Changing a nanobody against a helix-turn-helix protein from Gemmata

The target, a helix-turn-helix domain-containing protein from Gemmata, or possibly one domain of it: MPTVPQIPLPAGDRWMQTRELAQLFGLNAETINRWRRTGRLKGYPVGKMFWYKRSDVNVLLEAMKLPTI

The starting nanobody, numbered sequentially along its chain: EVQLVESGGGTVQPGGSLRLSCEVSGTISSILSAGWDRQAPGKQRELVATIYRLGITKYADSVKGRFAISRDKDKNTVYLEMNNLKPEDTAVYYCDVLWVDSRSGDWYRSWGQGTQVTVSS

Backbone model:
Amino acid sequence: MPTVPQIPLPAGDRWMQTRELAQLFGLNAETINRWRRTGRLKGYPVGKMFWYKRSDVNVLLEAMKLPTI
Amino acid sequence: EVQLVESGGGTVQPGGSLRLSCEVSGTISSILSAGWDRQAPGKQRELVATIYRLGITKYADSVKGRFAISRDKDKNTVYLEMNNLKPEDTAVYYCDVLWVDSRSGDWYRSWGQGTQVTVSS
């Protein structure tokens, strides 16, 4: 199991990896990375990897007028 | 840029069936949702059916059980099977697509020019 960020999450939230987001959206991981680099989605670094909060992903989904997860 | 071409509209009797097609072409990386809206004369445009990533579908209450949306990923085409058609279904039907430009990461919603569906006795 990869190491997740050592930041407490509220109940009902969870960490998601770039690969999981790429699968969710049906996009290249590079698009997810571009969303991170341009500030559309906050990434949390652990080593060379980035993690994302499900709650932040849901904010992005709402901005696209898509169902939340 | 995305180009949307609707087809399959026409005139049918009540109780009849039609299949609408929407072919999506152009330089896009991914379609996040695809669907159909309709607008009858003197009425507001309404969402009819949507298919999302992961195959989740959503329908307007007025068409549930009669209409079925599907997508052929190989042909980048979205279908609306319309069964047991009623005069109230008479409208212009528009394909709509939410898509992402992989180079910028920007997302856009596009609509086609519409195809007429007429249900009359």

All structures and outcomes here come from computation, and none from experiment.

Step 1. The binder carrying R53I, V100F and R103S is computed to bind far less favorably than the parent sequence, here the starting design. In the parent, Arg53 of CDR2 lies against target Phe25 and Gly26. In CDR3, Val100 rests on target Leu27, and the backbone of Arg103 hydrogen-bonds to target Arg34. The variant has no reliable placement on the target, so the loss cannot be traced to one change.

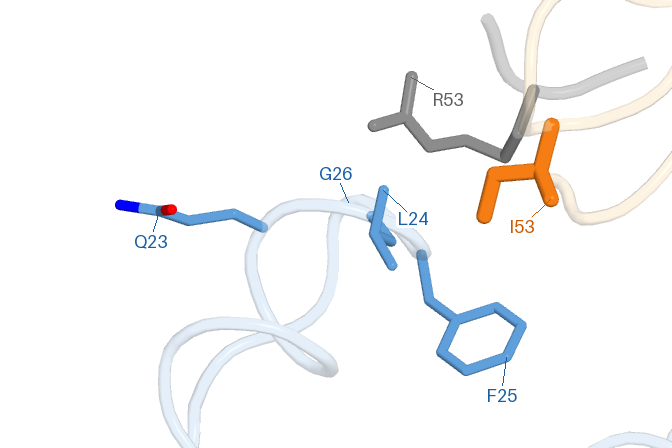
R53I beside target Gln23, Leu24, Phe25 and Gly26, with the old side chain gray, the new one orange and target residues blue. Only one of the repeated predictions is pictured each time, with dashes for its possible hydrogen bonds; the text counts only contacts that most of the models share.

Step 2. The changes Y52M, W107F and R109E are predicted to be strongly destabilizing for binding. The parent's Tyr52 covers target Leu66 and Pro67, its Trp107 lies against target Arg40, Leu60 and Met64, and its Arg109 hydrogen-bonds to the backbone of that methionine. The new complex is poorly defined. Phenylalanine offers less surface than tryptophan, and glutamate cannot donate a hydrogen bond to a backbone carbonyl, so either could contribute.

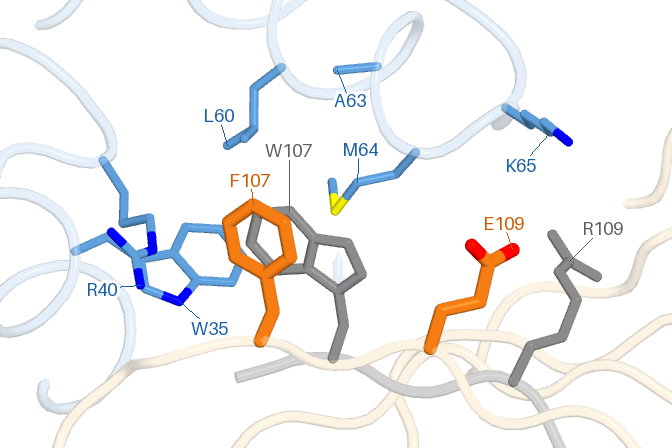
W107F and R109E near target Trp35, Arg40, Leu60, Met64 and Lys65.

Step 3. If the binder undergoes W107N and R109G, its complex is expected to form much less readily. No dependable binding mode emerges. Small, polar asparagine is probably a poor substitute for an indole against target Leu60 and Met64, and glycine has no side chain to reach the Met64 backbone.

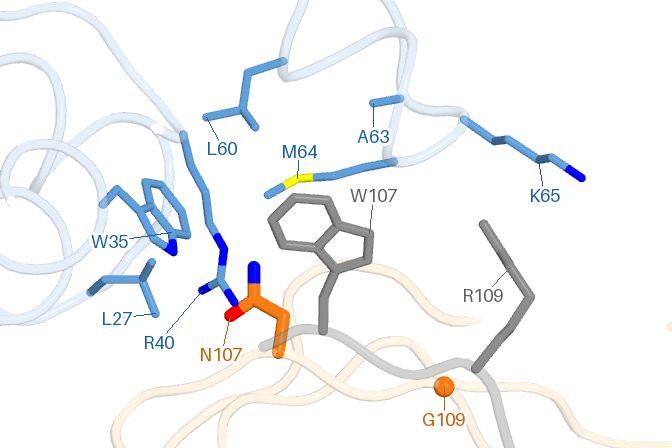
W107N and R109G, laid onto the earlier design's pose, near target Trp35, Arg40, Leu60 and Met64.

Step 4. Against the target, the form with G105P and R109L is predicted to perform far worse than the parent sequence. The binder's Gly105 makes backbone hydrogen bonds with target Trp35 and Arg40. Proline restricts the backbone and lacks an amide hydrogen, while leucine cannot supply the hydrogen bond of binder Arg109. Both are plausible causes, although the model settles on no arrangement that would show them.

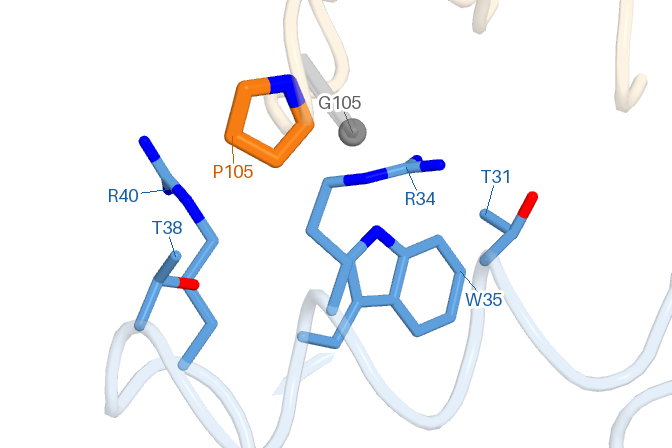
G105P near target Thr31, Arg34, Trp35, Thr38 and Arg40.

Step 5. With S30M, L54I and S102I, computed binding is much less favorable. The parent's Ser30, in CDR1, hydrogen-bonds to the backbone of target Gly26 and sits against Leu27. Binder Leu54 only grazes target Leu24, and binder Ser102 only brushes the helix bearing target Thr31 and Arg34. Losing the hydroxyl at position 30 may matter, but the variant's position is too uncertain to tell.

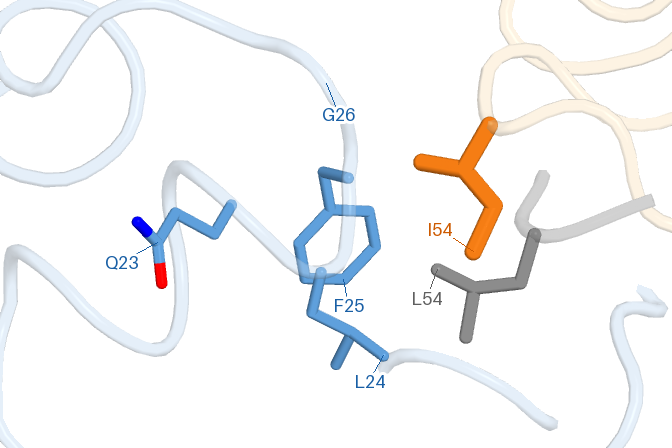
L54I beside target Gln23, Leu24, Phe25 and Gly26.

Step 6. The changes S33T, S102G and R109K are predicted to be about neutral for binding. Binder Thr33 meets target Leu66 more fully than serine does, and binder Gly102 stays at the margin, near target Thr31. The binder's Lys109 keeps the positive charge but gives up the bond to target Met64 and only skims Lys65. Binder Leu47 and Thr50 now meet target Pro67, while binder Tyr52 leaves it and gains target Phe25. Gains and losses appear to cancel, and the parent sequence is retained.

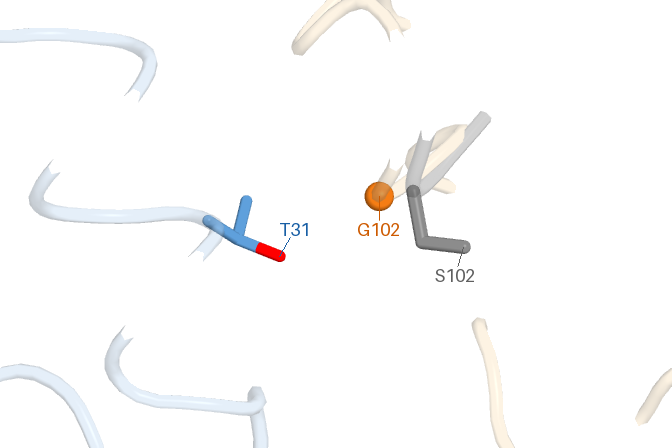
S102G beside target Thr31.

Step 7. If the binder takes on S102H, R103K and D106L, the complex is expected to form less readily. Binder His102 adds a backbone hydrogen bond to target Arg34, and binder Lys103 preserves the existing one. At binder position 106, however, leucine merely leans on target Arg40, where aspartate forms a salt bridge. The missing charge pair is the likeliest cost.

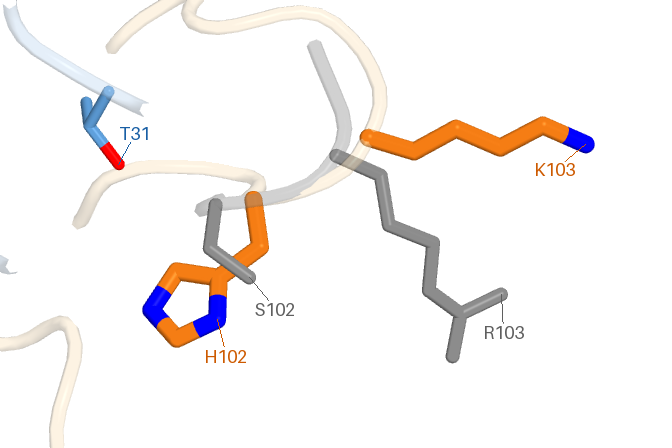
S102H and R103K with target Thr31.

Step 8. The form with L32V and Y52R performs on a par with the parent sequence in the predictions, and is not carried forward. In CDR1, Leu32 fits among target Phe25, Met64 and Leu66, whereas the shorter valine touches Phe25 and Leu27. Binder Arg52 replaces the tyrosine's nonpolar contacts with a hydrogen bond to the backbone of target Pro67, and binder Trp107 loses touch with target Arg40. Both positions seem able to accept a substitute that still engages the target.

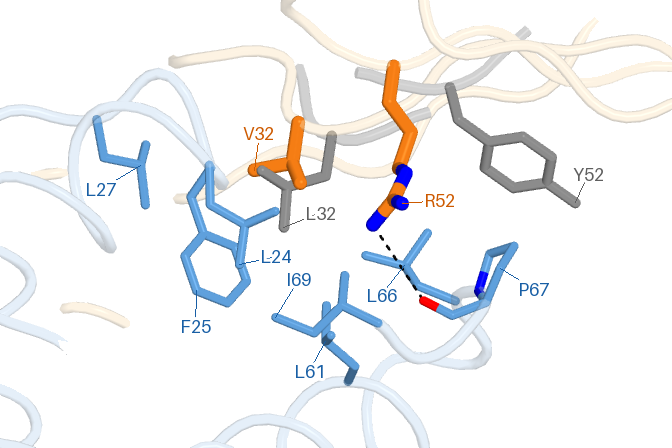
L32V and Y52R near target Phe25, Leu27, Leu66 and Pro67.

Step 9. The binder carrying Y52N and V100K is computed to bind far less favorably than the parent sequence, and finds no well-defined position. Asparagine may be too short to reach target Leu66 and Pro67. Lysine brings a charge to a site where valine makes a nonpolar contact with target Leu27.

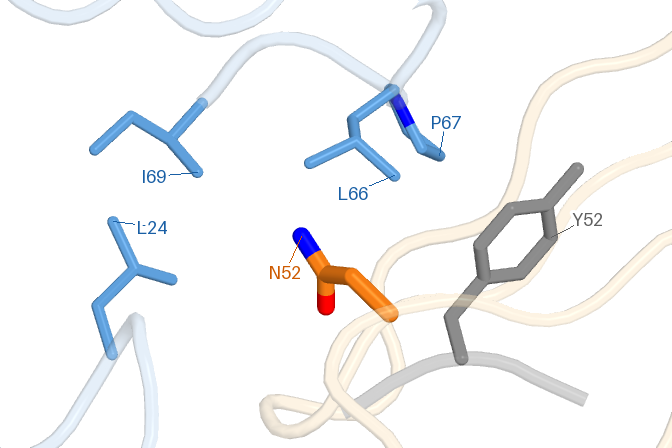
Y52N near target Leu24, Leu66, Pro67 and Ile69.

Step 10. Together, Y52K and R53K are predicted to destabilize binding. Binder Lys53 stays against target Gly26 and hydrogen-bonds to its backbone, but no longer covers Phe25. Binder Lys52 makes no lasting contact, giving up the tyrosine's hold on target Leu66 and Pro67. The contrast with arginine in step 8 suggests that positive charge alone is not enough at position 52.

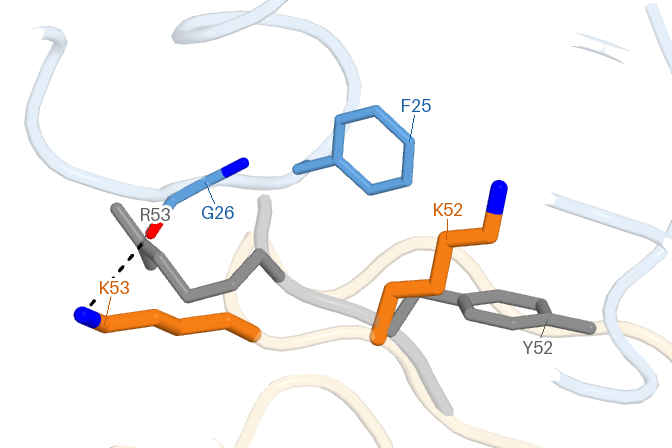
R53K and Y52K near target Phe25 and Gly26, with the old binder laid onto the new pose.

Step 11. If the binder undergoes V100W, S104E and D106Y, the complex is expected to form far less readily. All three enlarge CDR3 side chains, and the variant cannot be placed with confidence. Tyrosine cannot keep the salt bridge to target Arg40, and glutamate at 104, where the parent's backbone bonds to that arginine, apparently does not make up for it. Tryptophan may also crowd target Leu27.

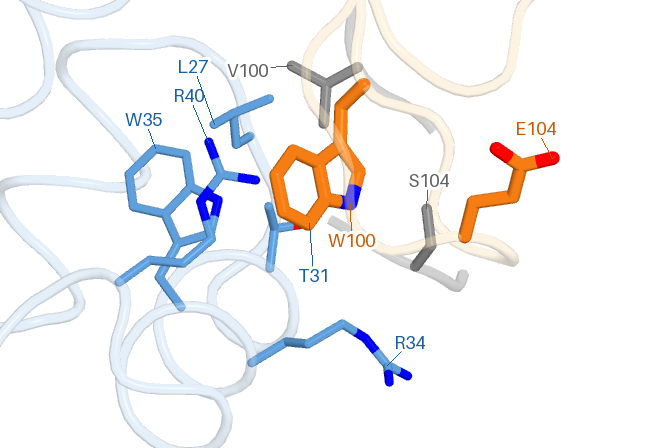
V100W and S104E near target Leu27, Thr31, Arg34, Trp35 and Arg40.

Step 12. The form with L32R and R109P is predicted to perform much worse than the parent sequence. No clear complex results. Arginine would put a charge into the nonpolar patch of target Phe25, Met64 and Leu66, while proline removes the side-chain bond to the Met64 backbone and may distort CDR3.

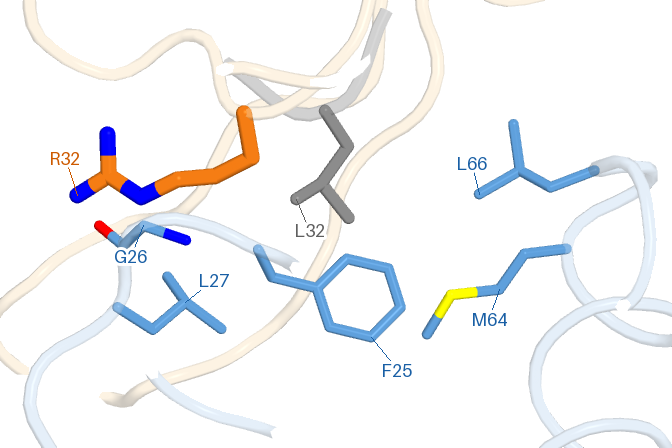
L32R near target Phe25, Gly26, Leu27, Met64 and Leu66.

Step 13. With V100I, R103S and R109D, computed binding is less favorable, and the binder's placement is uncertain. Isoleucine adds bulk beside target Leu27, and serine shortens the residue next to target Arg34. Aspartate reverses the charge at binder position 109 and cannot donate a bond to the backbone of target Met64. That makes it a reasonable suspect, though it is not tested alone.

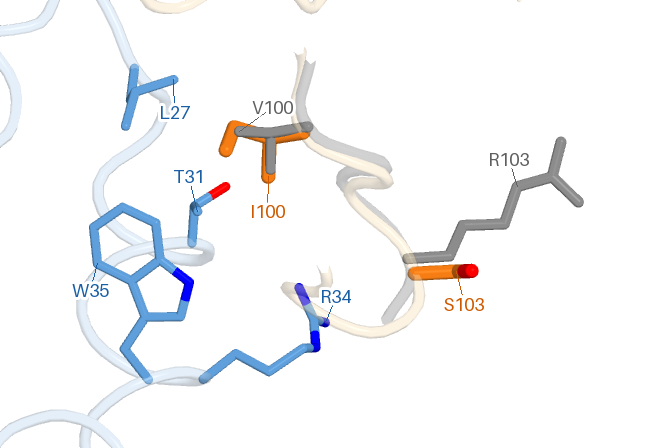
V100I and R103S near target Leu27, Thr31, Arg34 and Trp35.

Step 14. The changes L32Y, S33G and S102Q are predicted to be strongly destabilizing, and they leave no trustworthy model of the complex. Binder positions 33 and 102 have only glancing contacts in the parent, so suspicion falls on position 32. Tyrosine may be too bulky for the space among target Phe25, Met64 and Leu66, and a glycine next door could loosen CDR1.

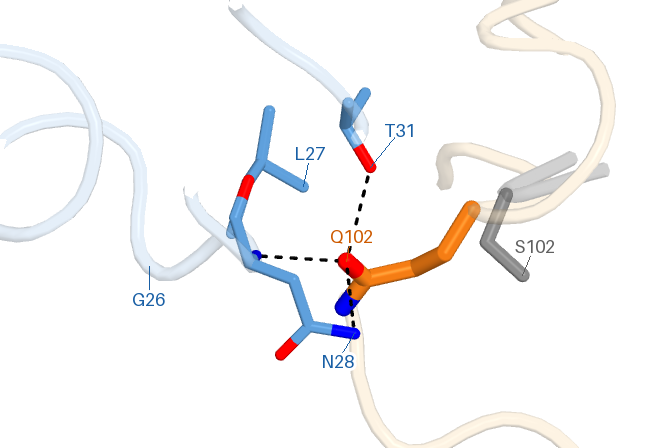
S102Q near target Gly26, Leu27, Asn28 and Thr31.

Step 15. If the binder undergoes W99Y and R103S, the complex is expected to form far more readily, and this variant becomes the parent sequence. Neither tryptophan nor tyrosine at binder position 99 holds a contact with the target, and binder Ser103 only brushes target Arg34. The gains lie elsewhere: the backbone of binder Ser104 now bonds to target Arg34, binder Trp107 meets target Trp35, and binder Ser30 bonds to the backbone of target Phe25. The loops may be settling into a better fit, and removing a positive charge near target Arg34 and Arg40 could help. However, R103S also appears in steps 1 and 13, so its companions matter, and neither change can take sole credit.

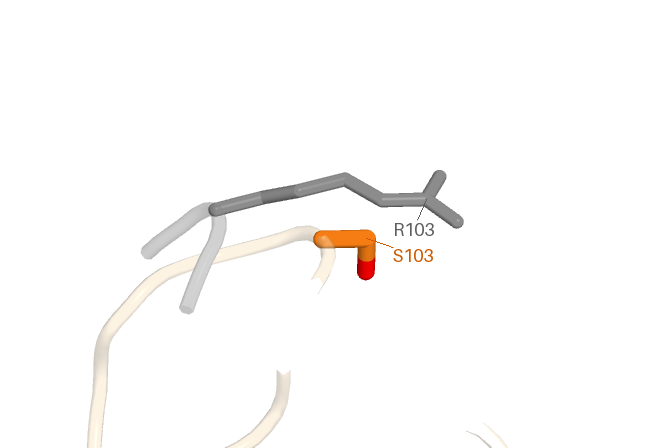
R103S, with no target residue close enough to be drawn.

Step 16. The form with S104P, G105N and D106K is predicted to perform far worse than the new parent sequence, and has no convincing placement. In the parent, this stretch of CDR3 makes backbone hydrogen bonds to target Arg34 and Trp35 and a salt bridge to target Arg40. Introducing proline and removing glycine probably reshape the turn, while lysine would face a like charge on Arg40.

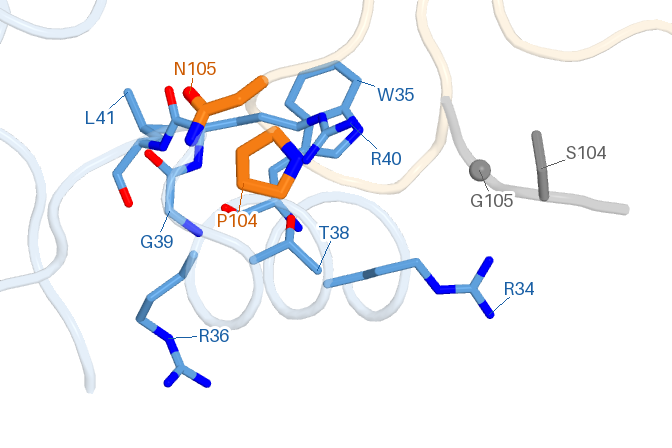
G105N and S104P, laid onto the earlier design's pose, near target Arg34, Trp35, Thr38 and Arg40.

Step 17. The binder carrying R53I, I56G and V100I is computed to bind much less favorably than the parent sequence. In this parent, Arg53 hydrogen-bonds to the backbone of target Gln23 and Leu24 and lies against Phe25 and Gly26. Isoleucine keeps only the Phe25 contact. Binder position 56 has no lasting contact before or after. Binder Ile100 adds target Trp35 to its Leu27 contact and binder Leu54 meets target Leu24, but binder Arg109 loses its bond to target Met64. The lost hydrogen bonds seem to outweigh these nonpolar gains.

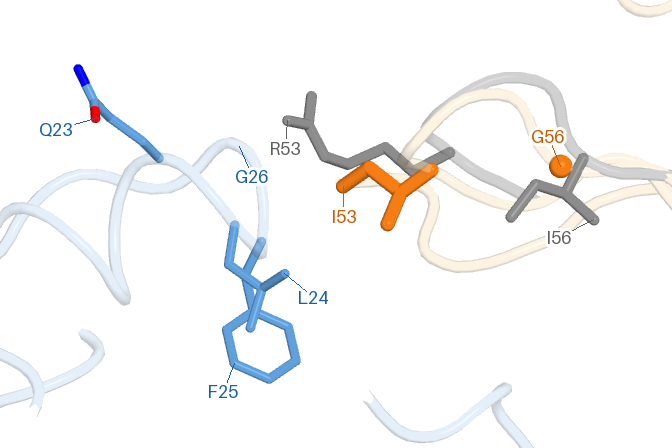
R53I and I56G near target Gln23, Leu24, Phe25 and Gly26.

Step 18. The changes A34S, R53I and L54W are predicted to stabilize binding, and all three are kept. Binder position 34 has no persistent target contact as alanine or serine. Binder Ile53 again gives up the arginine's hydrogen bonds and only skims target Leu24, Phe25 and Gly26. Binder Trp54, replacing a leucine with no steady contact, spreads across target Leu24, Leu61, Leu66 and Pro67 and hydrogen-bonds to the Leu24 backbone. An indole is both a broad nonpolar surface and a hydrogen-bond donor, so it probably more than repays the loss at position 53, although no variant isolates it.

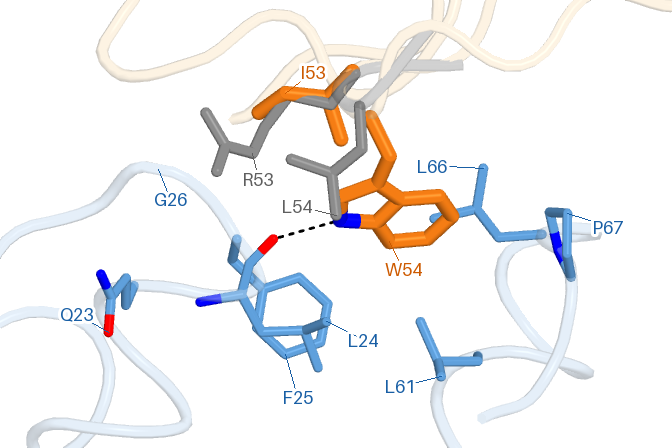
R53I and L54W near target Leu24, Phe25, Gly26, Leu61, Leu66 and Pro67.

The best design overall comes from step 18 and carries A34S, R53I, L54W, W99Y and R103S. Its interface is confidently modelled, and its predicted binding is far better than that of the starting nanobody.

Final sequence: EVQLVESGGGTVQPGGSLRLSCEVSGTISSILSSGWDRQAPGKQRELVATIYIWGITKYADSVKGRFAISRDKDKNTVYLEMNNLKPEDTAVYYCDVLYVDSSSGDWYRSWGQGTQVTVSS

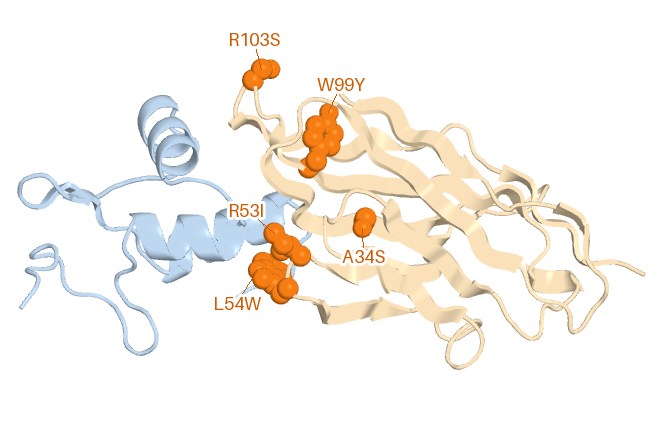
The whole final complex, with the target pale blue, the binder pale orange and the side chains that differ from the start as orange spheres.

For this target, the predictions favor broad nonpolar coverage held in place by hydrogen bonds. Binder Leu32, Tyr52, Trp54 and Leu98 together cover target Leu24, Phe25, Leu61, Met64, Leu66 and Pro67. Position 32 suits a modest aliphatic side chain, position 52 tyrosine or perhaps arginine, and position 54 tryptophan. Beside target Leu27, the favored binder residues are small: serine at 30, which also bonds to the target backbone, and valine at 100.

In CDR3, the predictions favor a compact Ser103, Ser104 and Gly105 turn, with Tyr99 upstream, whose backbone bonds to target Arg34 and Trp35. Binder Asp106 supplies the negative partner for target Arg40, and binder Trp107 the large ring against target Trp35, Arg40, Leu60 and Met64. Position 109 suits a long, positive side chain, with arginine reaching the backbone of target Met64.

The changes to avoid are inferred from combinations, so each is provisional. The predictions disfavor a charged or aromatic residue at binder position 32, anything larger than valine at 100, proline or added bulk at 104 and 105, and loss of the acid at 106, the tryptophan at 107 or the positive charge at 109. Giving up binder Arg53 is favored only in the design where Trp54 takes over the bond to the target backbone.